# Fitting a nanobody to a DjlA N-terminal domain protein

The surface this nanobody covers is mostly helical, with leucines and an alanine lying among threonines and charged side chains, and the target's N-terminus at one edge. It belongs to a co-chaperone DjlA N-terminal domain-containing protein from a Rhodobiaceae bacterium. All structures and binding effects here are computed predictions, and none has been measured.

Target sequence: MTLLNPIDAFIYSMTLSAAIDGEISDKKMNHIYYLIESLPIFQSYENKNADTSINTCIELLRADNNPEDLIALIDKSLNRNSKRIAYTLSVEIMMVDQNFTNEKLRLLEIFENIFQIHSLETTAIKHSVKIKYSDLESEIGEI

Starting nanobody: EVQLVESGGGVVQPGGSLRLSCVASRITVSINGMAWYRQTPGNQRDWLATILSTGSTFYADSVKGRFTVSRDNAKNTVYLQMNSLRPEDTALYYCRDVMGDYWGQGTLVTVSS

Predicted starting complex, target first:
């Protein structure tokens, strides 16, 4: 069994999360590249291989149309702290377009169950990212 | 116009081995991911193994350690080496070009004593 290096595992987490609703939108793809260019965890990564990692993730997802298997591959490839990183990246990609679907919720539950992240921590991560992408006018009107 | 032709199926005793071949025409097997599946009557096709465009390979838990996917780019052919065969491996086996969504006709493998 081939395991992923941690950088590819992070890219797989983001790519799977971006693809859950169908084809990956330009907004989600641009955000994936933005995170690769800006986050400290990618500082040593040479950018020309990101397309390859994204494409092979899609090949795997299309071949084995079961995201649980892909998440299990990511899980086996990462240590405990890195699983929290992968989960956080997945939540961010799912929320960047402010379109919260049942498919996204189901995928997050699979990540949570396989990664074995404590529910208090997953709730805090989802809440924080949801605030980050909240609509300013929506916040004004809530009260 | 795209064709995938599986061959190498047959009857084998438990514990035996077979090598399946998938010869492609009008596509190049190294450009897209290629995958193997099997199907028993009344069931959906089960994914078994994938060889990515990069050459990396991945396997379903049910066949890991017993089956090996490989390719020969010069012959435009993908292989599935099946070892330690069990009666539950009896099925119709298919290859697929994953990105183009092209399927072969299938080759029958029967494992029985």

Numbering runs sequentially along each chain, without an antibody scheme. Residues belong to the binder unless marked as the target's. Each step modifies the current lead, initially the starting nanobody, in its binding loops CDR1, CDR2 or CDR3.

## CDR2 at the leucine patch, CDR3 along the helix

Q: Is Phe58Leu/Gly100Arg predicted to make the association less stable?

A: Yes, far less stable. In the starting design, Phe58 rests against target Thr2, Leu60 and Leu73, while Gly100 has no steady contact. The variant cannot be placed reliably, so contacts do not reveal whether losing the ring or replacing a flexible glycine matters more.

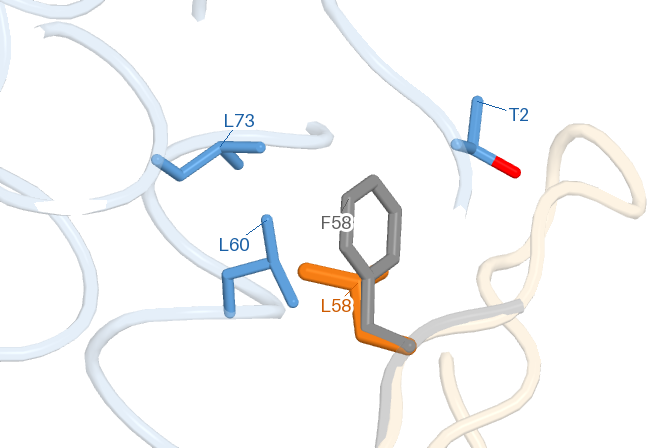
Phe58Leu on the earlier pose, with the old side chain gray, the new one orange, and target Thr2, Leu60 and Leu73 blue. Only one of the repeated predictions is pictured each time, with dashes for its possible hydrogen bonds; the text goes by what most predictions agree on, which may be fewer bonds.

Q: Is the Leu52Ala/Phe58Leu variant expected to bind worse?

A: No, better, and it becomes the current lead. Leu52 lay against target Thr56 and Leu60, which alanine only grazes. Leu58 gives up target Thr2, keeps target Leu60 and Leu73, and adds target Asp69 and Leu70. Smaller side chains may let CDR2 settle onto the leucine patch, though neither substitution is tested alone. The gain comes despite Val98 leaving target Glu59, Met99 losing a backbone hydrogen bond to target Arg62, and Asp61 approaching the like charge of target Asp69.

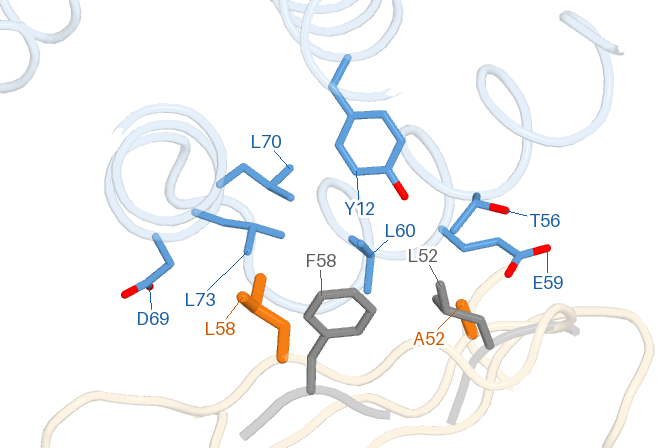
Leu52Ala/Phe58Leu with target Thr56, Leu60, Asp69, Leu70 and Leu73.

Q: Does Leu58Ser/Val98Lys outperform the current lead in predicted binding?

A: No, it underperforms badly and has no dependable pose. Serine is probably too small and polar to cover the leucine patch, while lysine puts a positive charge where Val98 meets target Arg62 and Ala63. Either could be responsible.

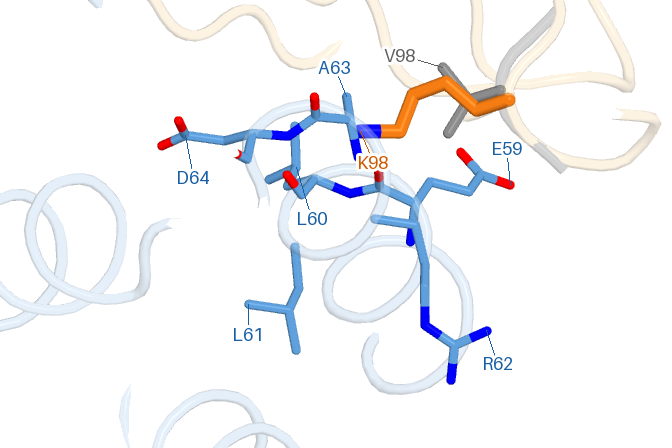
Val98Lys on the earlier pose, near target Arg62 and Ala63.

Q: Good or bad for modelled binding: Thr50Glu/Leu58Asn/Arg96Phe/Val98Leu?

A: Very bad, with no convincing complex. Glutamate brings charge to where Thr50 meets nonpolar target Leu60 and Ala63, and asparagine makes position 58 polar. Phenylalanine cannot reproduce the hydrogen bond from Arg96 to the backbone of target Arg62. These likely costs obscure any effect of the larger Leu98.

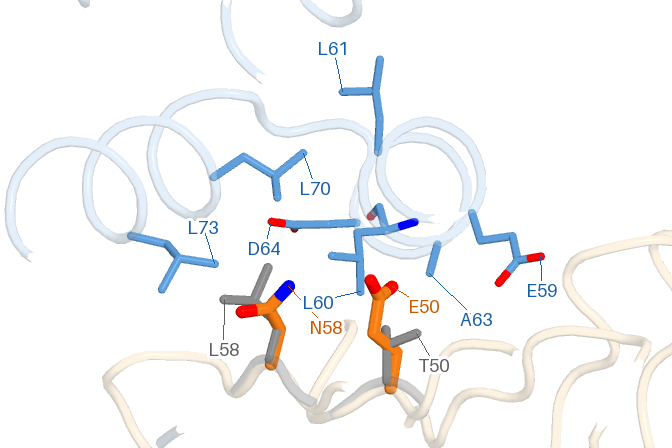
Thr50Glu/Leu58Asn on the earlier pose, near target Leu60, Ala63, Leu70 and Leu73.

Q: Is Leu58Phe/Val98Glu predicted to be the better binder?

A: No, far worse, and its placement is uncertain. Phenylalanine sat on the leucine patch in the starting design, so suspicion leans toward glutamate, which replaces valine's nonpolar surface against target Arg62 and Ala63. However, the ring may fit differently now that position 52 is alanine.

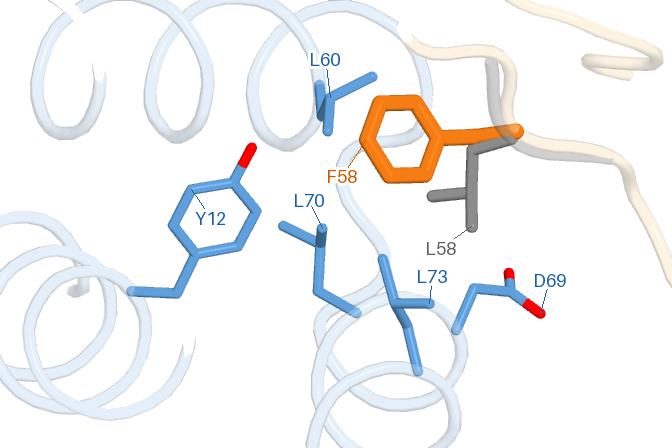
Leu58Phe on the earlier pose, near target Leu60, Leu70 and Leu73.

Q: Does Leu58Ile/Met99Gly destabilize the modelled complex?

A: Yes, greatly, leaving no reliable pose. Glycine removes the side chain that lay across target Ile58, Glu59 and Arg62, and may loosen CDR3. Isoleucine stays hydrophobic but branches closer to the backbone, which could alter its fit on the leucine patch.

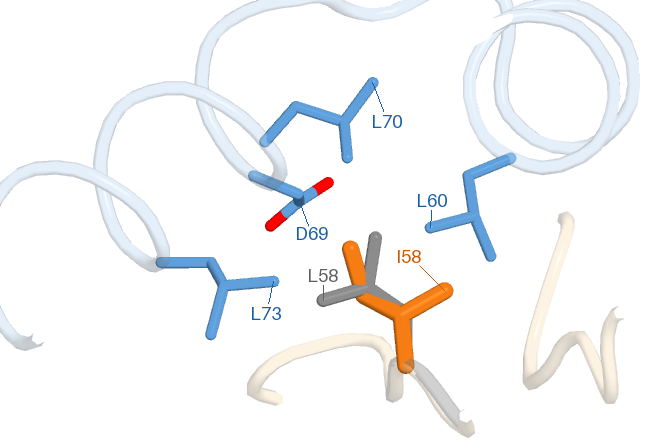
Leu58Ile on the earlier pose, near target Leu60, Leu70 and Leu73.

## The helix face from target Thr56 to Ala63

Q: Should we expect Thr28Asp/Ile31Asp/Ser56Val/Met99Leu to bind worse?

A: No, it is predicted to bind better, and all four substitutions pass into the current lead. Val56 sits against target Thr56, which serine only brushed, and nearby Thr54 gains packing and a hydrogen bond with that same residue. Leu99 keeps methionine's contacts with target Glu59 and Arg62 but loses target Ile58. Before and after, position 28 has no steady contact and position 31 only skims target Glu59. A closer fit around target Thr56 is therefore a plausible explanation.

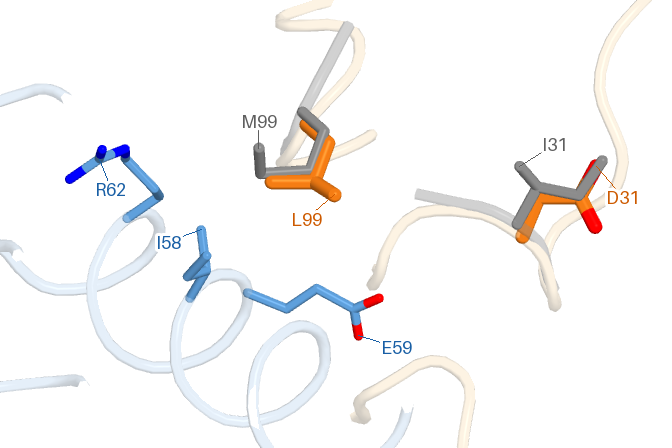
Ile31Asp/Met99Leu with target Ile58, Glu59 and Arg62.

Q: Is Asp31Tyr/Ala52Lys/Tyr59Trp/Leu99Ile computed to outperform the current lead?

A: No, it falls far short and finds no clear pose. Three lightly contacting side chains grow, and Lys52 in particular may crowd target Thr56 and Leu60. Ile99 also changes the shape offered to target Glu59 and Arg62. Their effects cannot be separated.

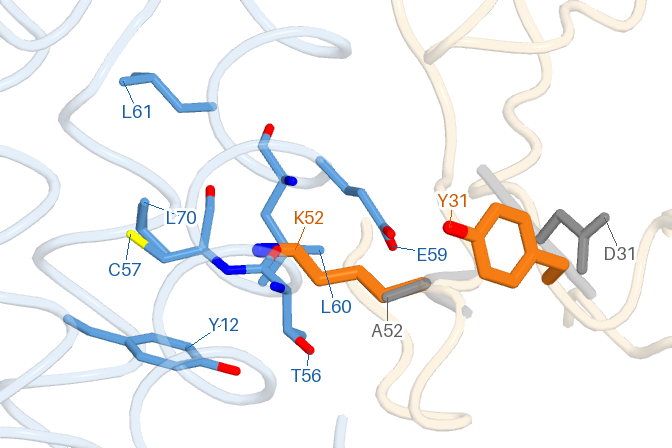
Asp31Tyr/Ala52Lys on the earlier pose, near target Thr56, Glu59 and Leu60.

Q: Is Thr50Ile/Val98Lys good or bad for predicted binding?

A: Very bad. Ile50 keeps threonine's contacts with target Leu60 and Ala63. Lys98 keeps valine's with target Arg62 and Ala63 and adds a hydrogen bond to the backbone of target Arg62. Meanwhile, Arg96 loses its own bond to that backbone, and Leu99 comes away from target Glu59 and Arg62. Lysine seems to make its new bond at its neighbours' expense, though Ile50 may contribute to the loss.

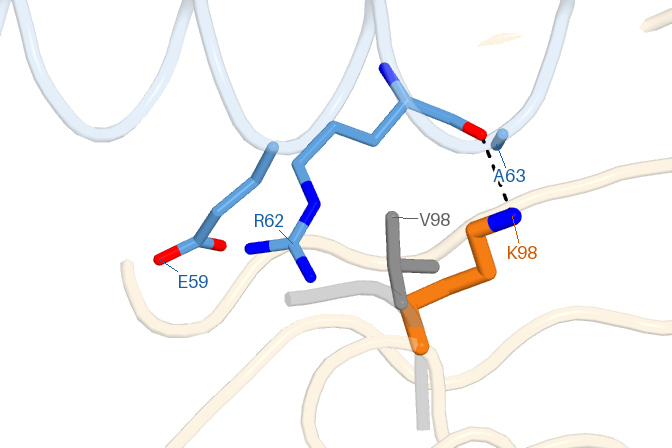
Val98Lys with target Glu59, Arg62 and Ala63.

Q: Does Arg96His/Leu99Arg give the better predicted binder?

A: No, a worse one. His96 makes no steady contact where arginine bonded to the target backbone. Arg99 trades leucine's packing for a glancing touch on target Arg62, perhaps because the two positive charges repel.

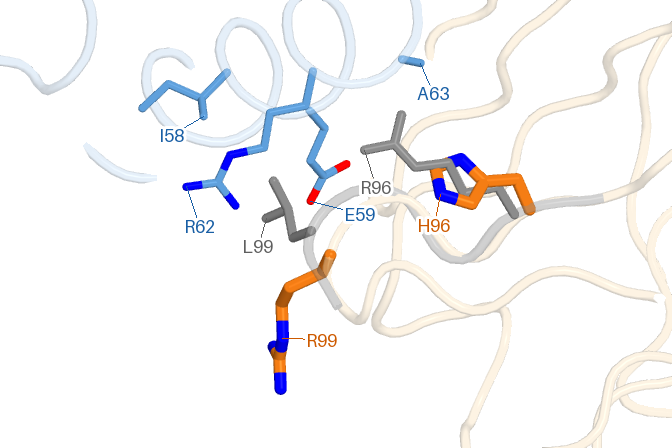
Arg96His/Leu99Arg with target Glu59, Arg62 and Ala63.

Q: Does Gly33Leu/Ala52Thr/Gly55Arg/Val56Leu make the computed association less stable?

A: Yes, much less, and no trustworthy pose emerges. Gly33 lay just beside target Glu59, Gly55 beside target Thr2, and Ala52 and Val56 at target Thr56. Every replacement is larger, so together they may hold the loops off the surface.

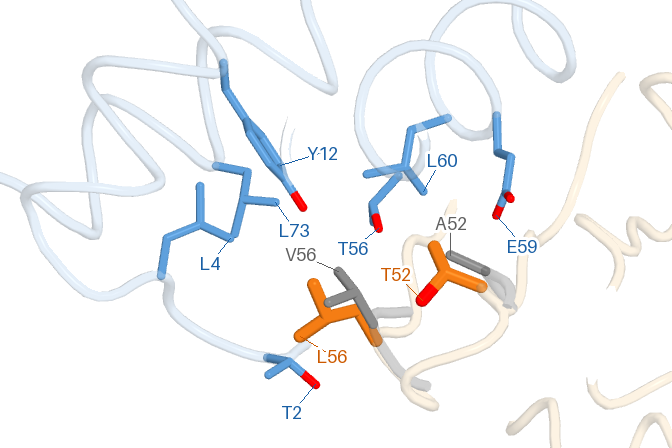
Ala52Thr/Val56Leu on the earlier pose, near target Thr56, Glu59 and Leu60.

Q: Is Val56Ser/Leu99Met predicted to bind worse?

A: Yes, worse. Restoring these starting residues lets Met99 regain target Ile58, but Ser56 only brushes target Thr56, and Thr54 loses its packing and hydrogen bond there. Since Asp28 and Asp31 remain, this supports the value of Val56 and Leu99 as a pair, without dividing the credit.

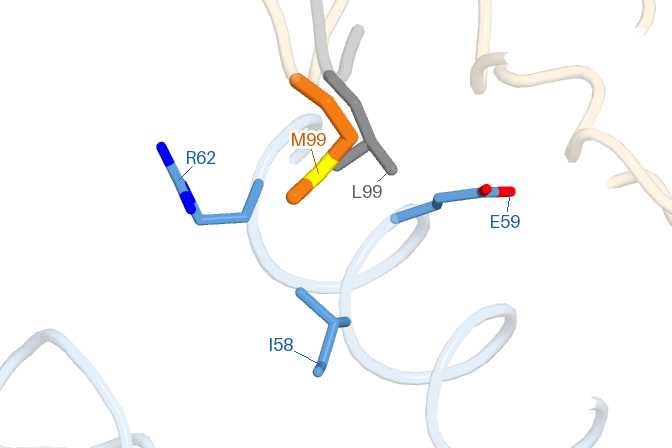
Leu99Met with target Ile58, Glu59 and Arg62.

Q: Does Gly33Leu/Ser53Leu/Tyr59Trp/Arg96Gln beat the current lead in modelled binding?

A: No, it does far worse and cannot be positioned with confidence. Ser53 bonds to target Glu59 through both backbone and hydroxyl, and leucine has no hydroxyl. Gln96 may be too short to reach the backbone of target Arg62, while Leu33 and Trp59 add bulk where contact was light.

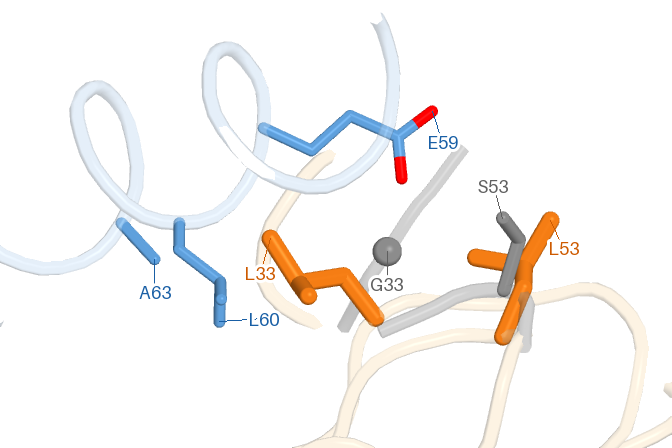
Gly33Leu/Ser53Leu with target Glu59, Leu60 and Ala63.

Q: Good or bad for computed binding: Thr50Phe/Val98Tyr?

A: Very bad, with no settled pose. Thr50 and Val98 both fit against target Ala63, whose small side chain allows a close approach. Two aromatic rings probably need more room than this spot offers.

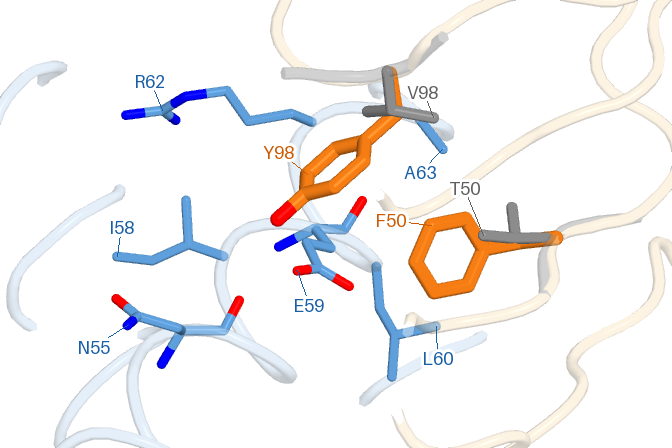
Thr50Phe/Val98Tyr on the earlier pose, near target Leu60, Arg62 and Ala63.

## The rim and the polar contacts

Q: Is Thr54Arg/Gly55Pro/Thr57Ile/Tyr59Asn predicted to be the better binder?

A: No, far worse. Arg54 forms a salt bridge with target Asp8, hydrogen-bonds to target Ser53 and lies against target Thr52 and Thr56, but threonine's bond to target Thr56 is gone. Pro55 and Ile57 remain marginal, and Asn59 loses tyrosine's faint contacts. The pose shifts, separating Trp47 from target Asp69 and Leu58 from target Leu73. The new polar contacts apparently cannot repay that disruption.

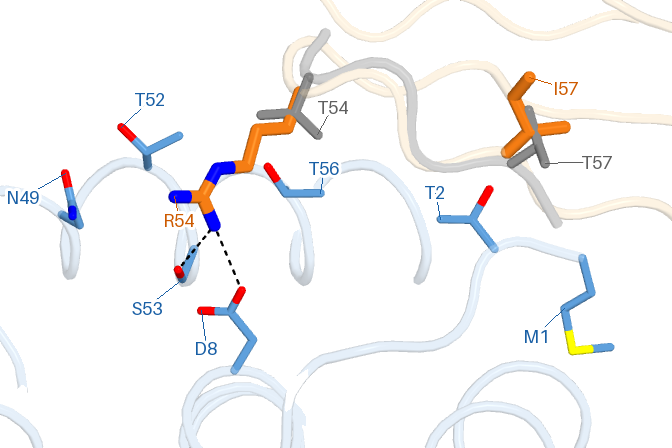
Thr54Arg/Thr57Ile with target Met1, Asp8, Thr52, Ser53 and Thr56.

Q: Is Asn32Asp/Ser53Tyr/Val98Ser/Leu99Thr expected to weaken the association?

A: Yes, severely, and the pose is unresolved. Asp32 brings negative charge near target Glu59, and tyrosine is unlikely to copy serine's short-range hydrogen bond there. Ser98 and Thr99 offer less nonpolar surface to target Arg62. Any of these could contribute.

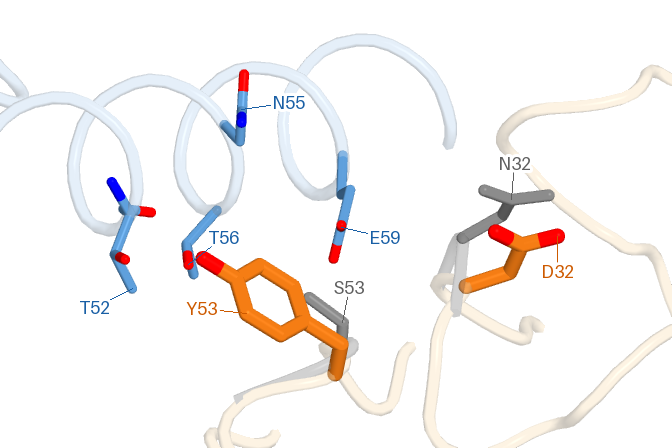
Asn32Asp/Ser53Tyr on the earlier pose, near target Thr56 and Glu59.

Q: Does the prediction have Asn32Arg/Tyr59Ser binding worse?

A: No, about equally, so the current lead stays. Like asparagine, Arg32 only grazes target Glu59, forming no salt bridge. Ser59 keeps a faint contact with target Asp69 and loses one with target Met1, while Ala52 settles against target Leu60. Both substituted positions appear peripheral.

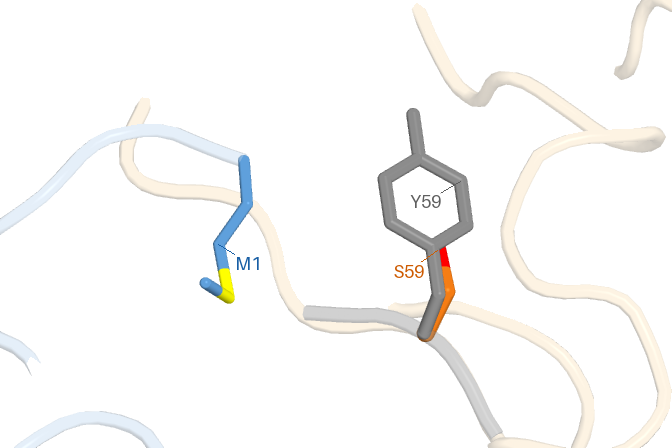
Tyr59Ser with target Met1.

Q: Is Leu58Ile/Arg96Glu predicted to outperform the current lead?

A: No, it underperforms. Ile58 keeps leucine's contacts and adds target Leu60, and Gly33 gains a backbone hydrogen bond to target Glu59. Glu96, however, loses arginine's bond to the backbone of target Arg62 and has no steady contact. That is the likelier cost, echoing the His96 variant.

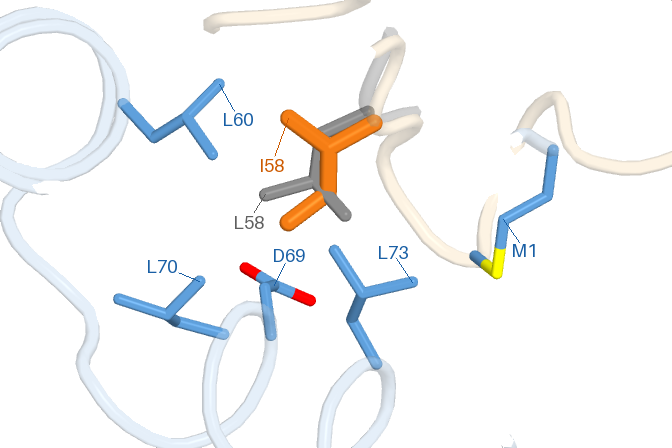
Leu58Ile with target Leu60, Asp69, Leu70 and Leu73.

## The whole interface

The best design carries Thr28Asp/Ile31Asp/Leu52Ala/Ser56Val/Phe58Leu/Met99Leu. It is predicted to bind far better than the starting nanobody, with a confidently modelled interface.

Final sequence: EVQLVESGGGVVQPGGSLRLSCVASRIDVSDNGMAWYRQTPGNQRDWLATIASTGVTLYADSVKGRFTVSRDNAKNTVYLQMNSLRPEDTALYYCRDVLGDYWGQGTLVTVSS

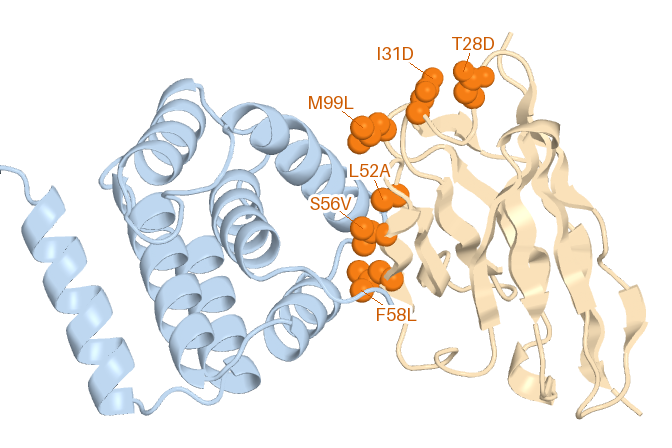
The final complex, with the target pale blue, the binder pale orange, and side chains that differ from the start as orange spheres.

The predictions favor modestly sized side chains for packing: Leu58 on target Asp69, Leu70 and Leu73, Val56 on target Thr56, Thr50 and Val98 around target Ala63, and Leu99 along target Glu59 and Arg62, with a small Ala52 near the helix.

They also favor keeping the hydrogen bonds from Ser53 to target Glu59, Thr54 to target Thr56, and Arg96 to the backbone of target Arg62. In the framework, Tyr37 bonds to the backbone of target Ala63 and Trp47 covers target Ala63, Asp64 and Asp69, though neither is varied. Also untested are the like-charge pairings of Asp61 with target Asp69 and Lys64 with target Lys76.

Because substitutions always come in groups, preferences at single positions remain inferences. With that caution, the predictions favor avoiding polar residues at binder position 58, charged or aromatic ones at 50 and 98, added bulk at 33, 52, 53 and 55, and any replacement of Arg96.